User: The target is a bacterial cAMP-binding protein.

Target sequence: MTDTVKEPIERLLHNHPFFAGMEEPMLEKLAACATTRTYKAGHRVLKEGACADHFTVLLSGCVAVEVATPEQGVTPLQTLHAGDILGWSWLVAPYRWTFSATAREDTRAVIFDAPCLRRALEADHELAYHLMPRFIGVMSERLHSARLQMLDLYGPPAGARERGLA

Starting minibinder sequence: GMTTAERKAAIERILDRHERFARRSLEAARDPSRPPELREAALGALALVSELRALNRRGPPSVIEKLHEIVESTIGN

The two are predicted to dock like this:
């Protein structure tokens, strides 16, 4: 019975932490660019080098972000779960993925068409004003976390020893 | 206040510091006695620096203002 009724995408966004505090009219504009999708374990969510044509919002499951290197093959960078997002290379030219991402278990997501999002942001500067800081925040906090992890595993930089703190 | 060019320069300096540390960590991670998580964190940091730098170089002034504010407050130290 419920299998034939799709949840409104606006409700899925409203309940997702990335969109916390966004007002209903903004969520409606974003939802117009979106559909839901399920990935089976092992399926590709995004492929390094391919056109960055979508933005992914995880509702359930688990996705591994990966990079390939010539020396060591595929290197995992991060695992993402419900409440996470991925894929922002569509924001700036040349619009190409710099990572791959693979579902590690059955995963449900909201998928936004990137050309649609770009047009929406260009047409609505208030939407852009509220959405862009959220992307920047995610990237910046992930970089901060990576720095803390490197400090824990490697130790303070030489400059910190000379000045007491860096 | 700050001009867009001044904000871009400040962001670049912050990203350069993070890049230098990540590259130093990546070099240290060549030692197989180091935990593999060090290499993973360093590669992740370099990728994030690259994405933020691209946004800094190509983003419009309104995006650069927010980028500066958030980057300074989260990773400026």
């Amino acid at each position: 019975m419920t299998d034939t009724v799709k949840e409104p995408i606006e409700r899925l966004l409203h309940n997702h932490p990335f969109f916390a505090g966004m007002e209903e009219p903004m969520l409606e504009k974003l939802a117009a660019c979106a559909t839901t999708r399920t990935y089976k374990a092992g399926h590709r969510v995004l492929k390094e080098g391919a056109c960055a044509d979508h933005f992914t919002v995880l509702l359930s499951g688990c996705v591994a972000v990966e990079v390939a290197t010539p020396e060591q093959g595929v290197t995992p960078l991060q695992t993402l779960h419900a409440g996470d997002i991925l894929g922002w290379s569509w924001l700036v030219a040349p619009y190409r993925w710099t990572f791959s991402a693979t579902a590690r278990e059955d995963t449900r997501a909201v998928i936004f068409d990137a050309p649609c999002l770009r047009r929406a942001l260009e047409a609505d500067h208030e939407l852009a004003y509220h959405l862009m800081p959220r992307f920047i925040g995610v990237m910046s906090e992930r970089l901060h976390s990576a720095r803390l992890q490197m400090l824990d595993l490697y130790g303070p930089p030489a400059g910190a020893r000379e000045r007491g703190l860096a | 206040g700050m001009t867009t060019a001044e904000r871009k320069a400040a962001i670049e300096r912050i990203l350069d510091r993070h890049e230098r540390f990540a590259r130093r960590s990546l070099e240290a991670a060549r030692d197989p006695s180091r935990p593999p998580e060090l290499r993973e964190a360093a590669l992740g940091a370099l990728a994030l620096v690259s994405e933020l730098r691209a946004l800094n170089r190509r983003g419009p002034p309104s995006v650069i203002e927010k980028l500066h504010e958030i980057v300074e407050s989260t990773i400026g130290n």

Model: Every structure and change in binding described here comes from computation rather than measurement.

User: What does S62→D do to the binder?

Model: S62, in helix 3, has no stable contact with the target. The mutation is predicted to destabilize the complex greatly. D62 finds no steady partner either, and the binder docks differently, which the local contacts do not explain. The starting design remains the incumbent.

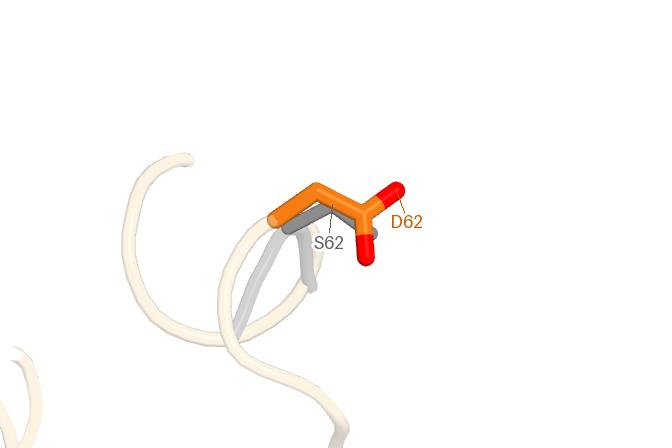
S62→D, with the old binder overlaid on the new pose, the old side chain gray and the new one orange; target residues, otherwise blue, are too distant to appear. Throughout, dashed lines are the polar contacts of just the one model drawn; a bond that most other predictions lack is treated as absent in the text.

User: How about L52→Q, in helix 2?

Model: L52 rests against target M139. Predicted binding is about the same. Q52 keeps that contact and hydrogen-bonds to target S140, while binder T74 loses its own bond to S140, so the exchange may roughly cancel. The incumbent keeps leucine.

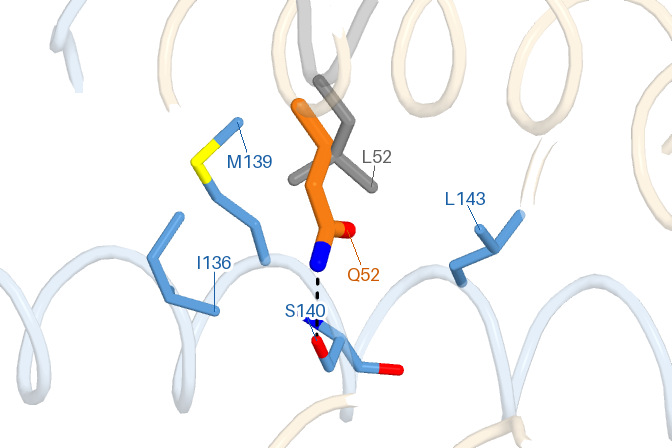
L52→Q beside target I136, M139, S140 and L143.

User: And A41→E + K66→R?

Model: A41, in helix 2, touches target Q149, and K66, in helix 3, lies against target Y129 and P133. This candidate is predicted to bind worse. E41 still meets Q149, but R66 retains only P133. Either the lost aromatic contact or the new charge at 41 could be responsible, and neither mutation is kept.

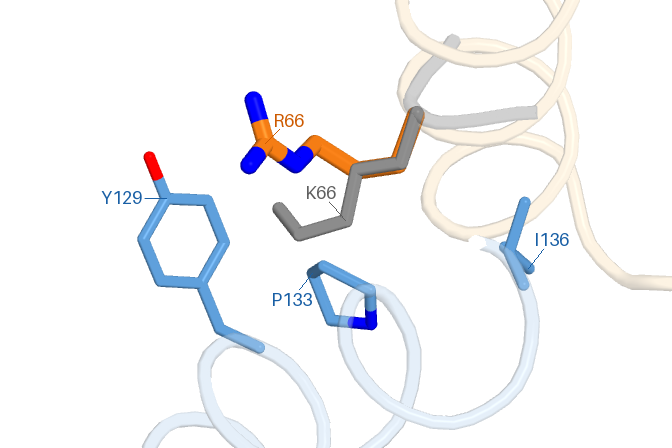
K66→R with target Y129, P133 and I136.

User: What happens with E51→G?

Model: E51, in helix 2, leans on target W88 and hydrogen-bonds to target S89 and T98. The mutation is computed to be favorable, making this the incumbent. G51 only grazes target W88 and M139, but binder A54 and L55 now reach target V92. Removing the glutamate may let the helix settle closer while avoiding the cost of partly burying a charge.

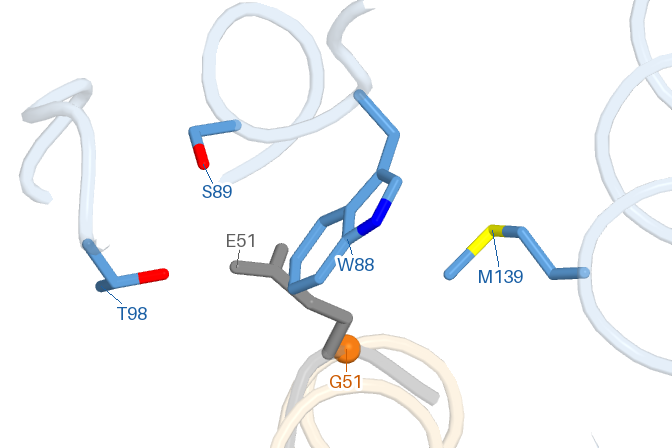
E51→G near target W88, S89, T98 and M139.

User: What about A41→S + S62→D?

Model: A41 touches target Q149, while S62 has no lasting partner. Together the mutations are predicted to stabilize the complex, and both are carried forward. S41 hydrogen-bonds to Q149. D62 hydrogen-bonds to target H125 and lies against target Y129, and binder P60 also meets H125. These polar pairings plausibly help, but neither mutation can take sole credit. Since S62→D alone is strongly disfavored in the starting design, its effect appears to depend on the surrounding sequence.

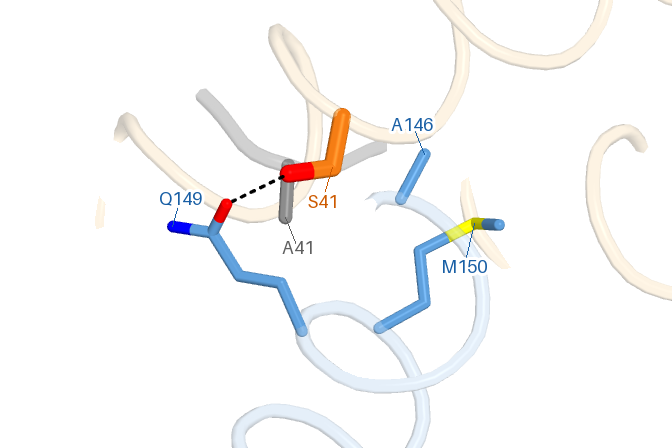
A41→S alongside target A146, Q149 and M150.

User: How does I75→Y fare?

Model: I75, at the end of helix 3, sits against target L143 and H144. Predicted binding is far weaker, so isoleucine stays. Y75 keeps both contacts and adds hydrogen bonds to the target backbone at S140 and H144, but binder L55 loses target M132 and binder P60 loses target H125. Accommodating the larger ring may disturb packing elsewhere.

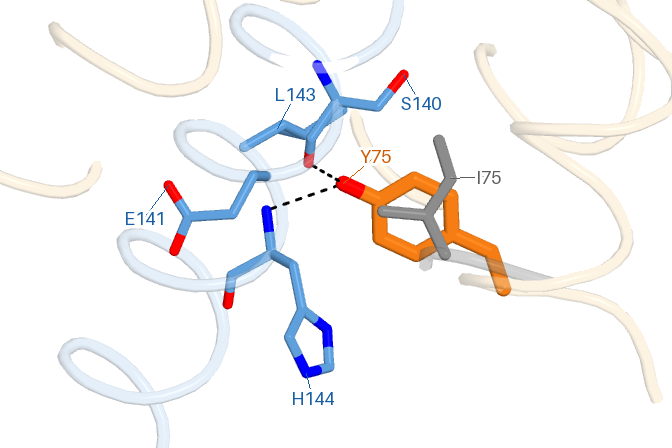
I75→Y with target S140, E141, L143 and H144.

User: What does E40→A do?

Model: E40, in helix 2, lies across target strand residues V67, T75 and L77. This candidate is predicted to bind better and becomes the incumbent. A40 touches the same residues. That patch is largely nonpolar, so it probably suits a methyl group better than a carboxylate that must shed water.

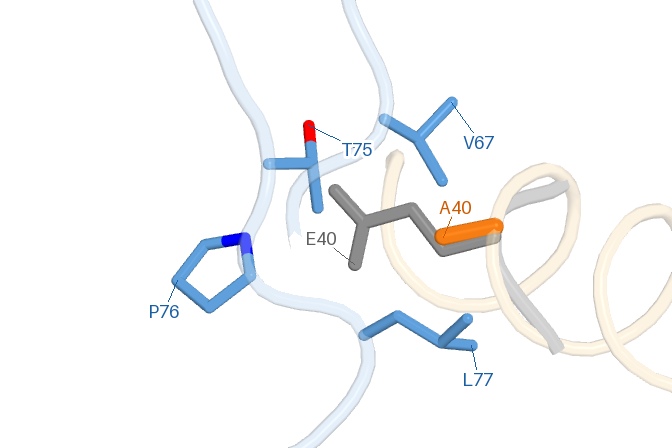
E40→A facing target V67, T75, P76 and L77.

User: And I75→Y on this incumbent?

Model: I75 again contacts target L143 and H144. The mutation is computed to be unfavorable and is dropped. Y75 makes the same backbone hydrogen bonds as before, while binder T74 loses its bonds to target S140 and H144. In both backgrounds, tyrosine seems to gain its contacts at the expense of others.

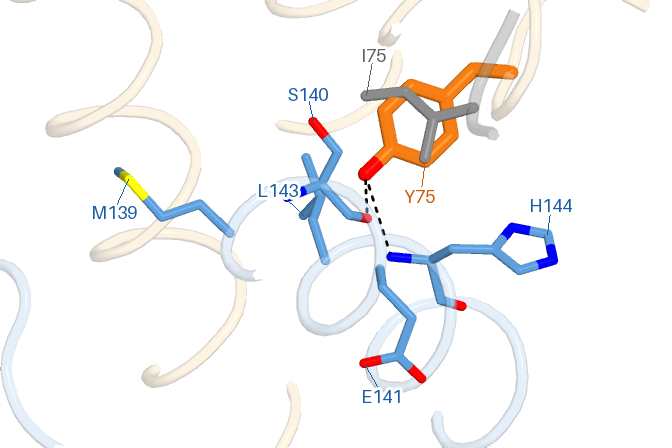
I75→Y amid target M139, S140, E141, L143 and H144.

User: What comes of G51→W + V63→W?

Model: G51 only brushes target W88, V92 and M139, and V63, in helix 3, has marginal contact with target M132 and I136. The pair is predicted to destabilize the complex severely. W51 presses on target L91, V92, M132, F135, I136 and M139, and W63 on target A128, Y129 and M132. The binder shifts, and its F21 loses target L151 and Y154. The added bulk probably levers it out of place, though the two rings' effects cannot be separated. The incumbent stands.

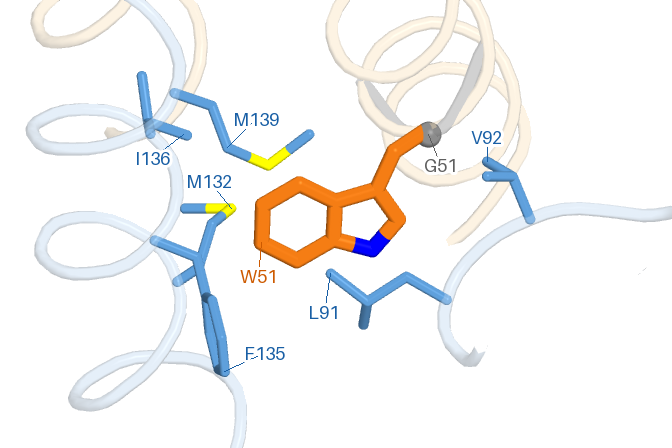
G51→W, with the old binder overlaid on the new pose, among target L91, V92, M132, F135, I136 and M139.

User: How about H18→F, in helix 1?

Model: H18 contacts target L143. Predicted binding is essentially unchanged, and histidine stays. F18 additionally reaches target R147 and L165, but binder T74 loses its backbone hydrogen bond to target H144, perhaps offsetting the extra packing.

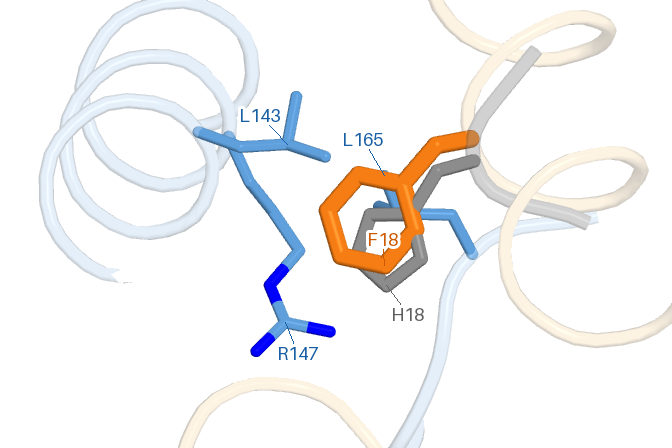
H18→F near target L143, R147 and L165.

User: What about T74→A?

Model: T74, in helix 3, hydrogen-bonds to target S140 and, through its backbone, to target H144. The mutation is computed to be neutral and is not adopted. A74 rests against S140 and keeps the backbone bond, suggesting that the hydroxyl adds little.

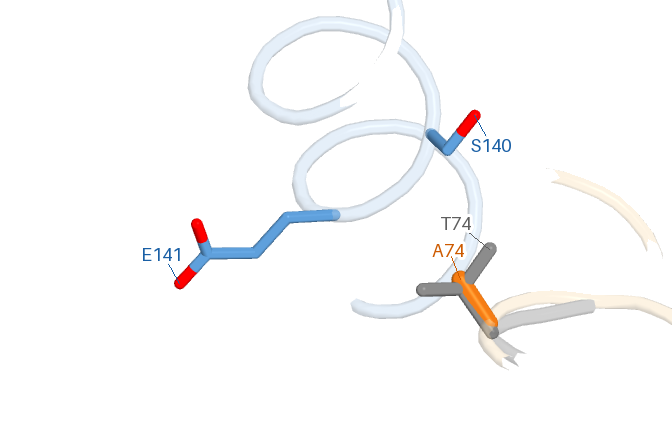
T74→A beside target S140 and E141.

User: And R39→L?

Model: In the incumbent, R39 of helix 2 only skims target V67, A68 and T69. This candidate is predicted to bind about as well. L39 settles against T69, apparently too small a gain to matter, so arginine remains.

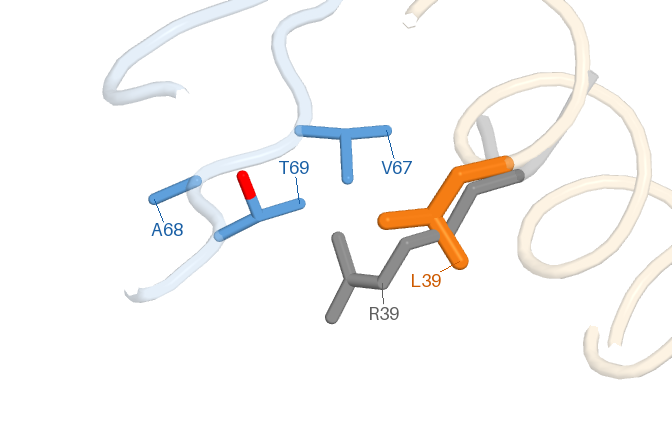
R39→L with target V67, A68 and T69.

User: What does T74→I do?

Model: It replaces the threonine bonded to target S140 and H144. Predicted binding holds level, and the incumbent is unchanged. I74 gives up both hydrogen bonds and lies against target S140 and E141. As with alanine, packing seems an adequate substitute.

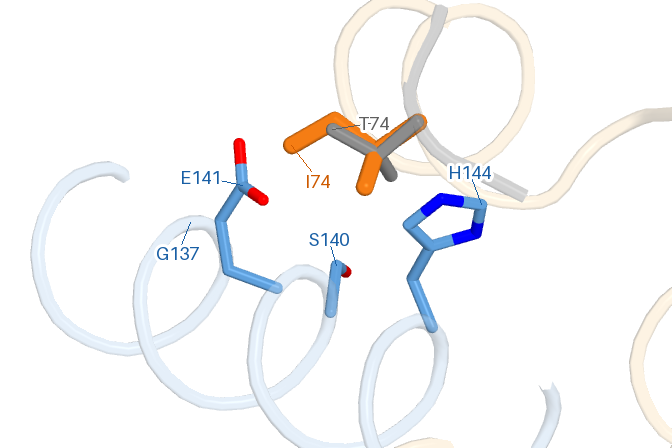
T74→I among target G137, S140, E141 and H144.

User: How does G44→V fare?

Model: G44, in helix 2, makes only glancing contact with target L77 and F99. The complex is predicted to be about equally stable, so glycine stays. V44 engages both nonpolar residues, but binder F21 loses target Y154, which may cancel the benefit of filling the space.

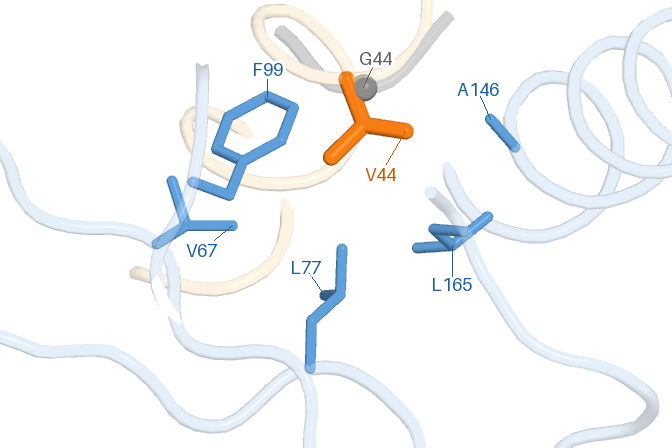
G44→V surrounded by target V67, L77, F99, A146 and L165.

User: What happens with A22→G?

Model: A22, in helix 1, touches target M150. No real change in binding is predicted, and alanine is retained. G22 scarcely reaches M150, but binder F21, S25 and L38 also cover that methionine, which may make one methyl group dispensable.

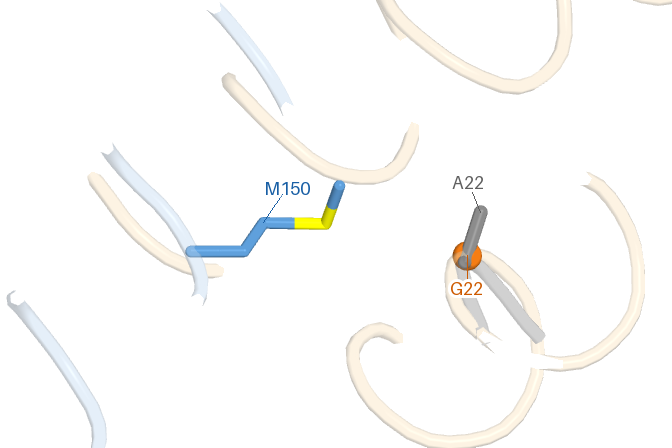
A22→G next to target M150.

User: And H18→T?

Model: H18 lies against target L143. This mutation is computed to make little difference and is not kept. T18 preserves that contact, while binder I75 gains target R147 and binder S41 loses its hydrogen bond to target Q149. Histidine, phenylalanine and threonine all reach L143, so the position appears tolerant.

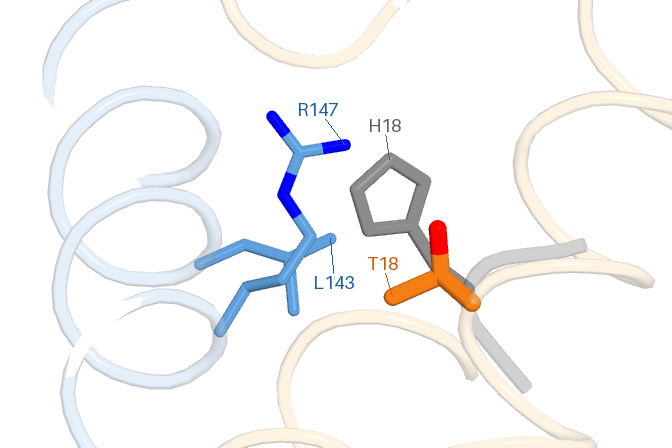
H18→T beside target L143 and R147.

User: What about S25→L + D62→L?

Model: S25, in helix 1, touches target M150, while D62 hydrogen-bonds to target H125 and rests on target Y129. Predicted binding is much the same, so the incumbent stays. L25 spans M150 and target Y154, and L62 keeps Y129 but loses the hydrogen bond. A gain may balance a loss, or both mutations may be neutral.

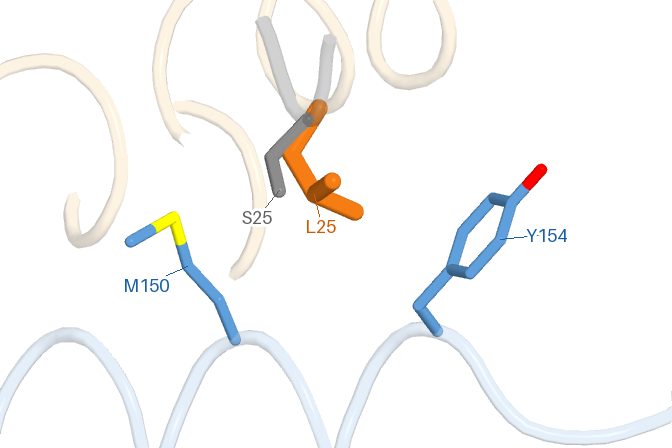
S25→L facing target M150 and Y154.

User: Which design is best overall?

Model: The incumbent carrying E40→A + A41→S + E51→G + S62→D is predicted to bind far better than the start, with a confidently modelled interface.

Its sequence: GMTTAERKAAIERILDRHERFARRSLEAARDPSRPPELRASALGALALVSGLRALNRRGPPDVIEKLHEIVESTIGN

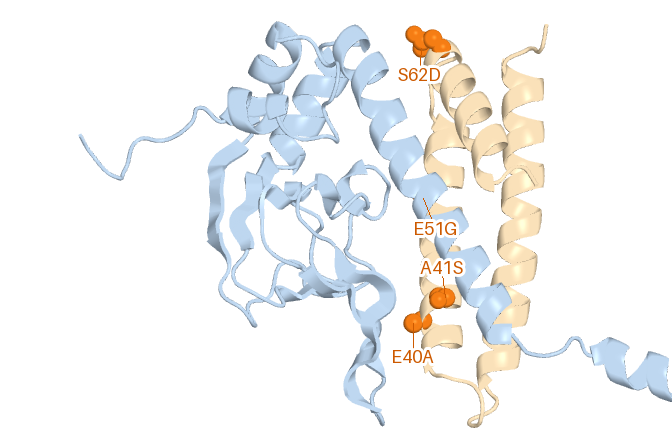
The whole final complex, with the target pale blue, the binder pale orange and side chains that differ from the start as orange spheres.

User: What does this target want from a binder?

Model: The predictions favor a closely fitting, mostly nonpolar face. Binder L48, L52 and L55 together cover target W88, V92, M132, M139 and L143. Binder F21 and L38 cover the region around target M150, and binder L67 and I70 meet target I136. These roles rest mainly on modelled contacts, since among them only L52 is varied, and it tolerates glutamine.

Along binder helix 2, small side chains are favored: alanine at 40 against the target's nonpolar strands, and glycine rather than glutamate at 51. Serine at 41 and aspartate at 62 are favored as a pair in the G51 background, where they bond to target Q149 and H125, though the bond from 62 may be dispensable. Isoleucine is preferred over tyrosine at 75, while binder positions 18, 22, 39, 44 and 74 accept the replacements tried without predicted gain.

The predictions argue against glutamate at 40 or 51, tyrosine at 75, paired tryptophans at 51 and 63, and A41→E + K66→R. Extra contacts and hydrogen bonds appear to offer little when they disturb the fit elsewhere.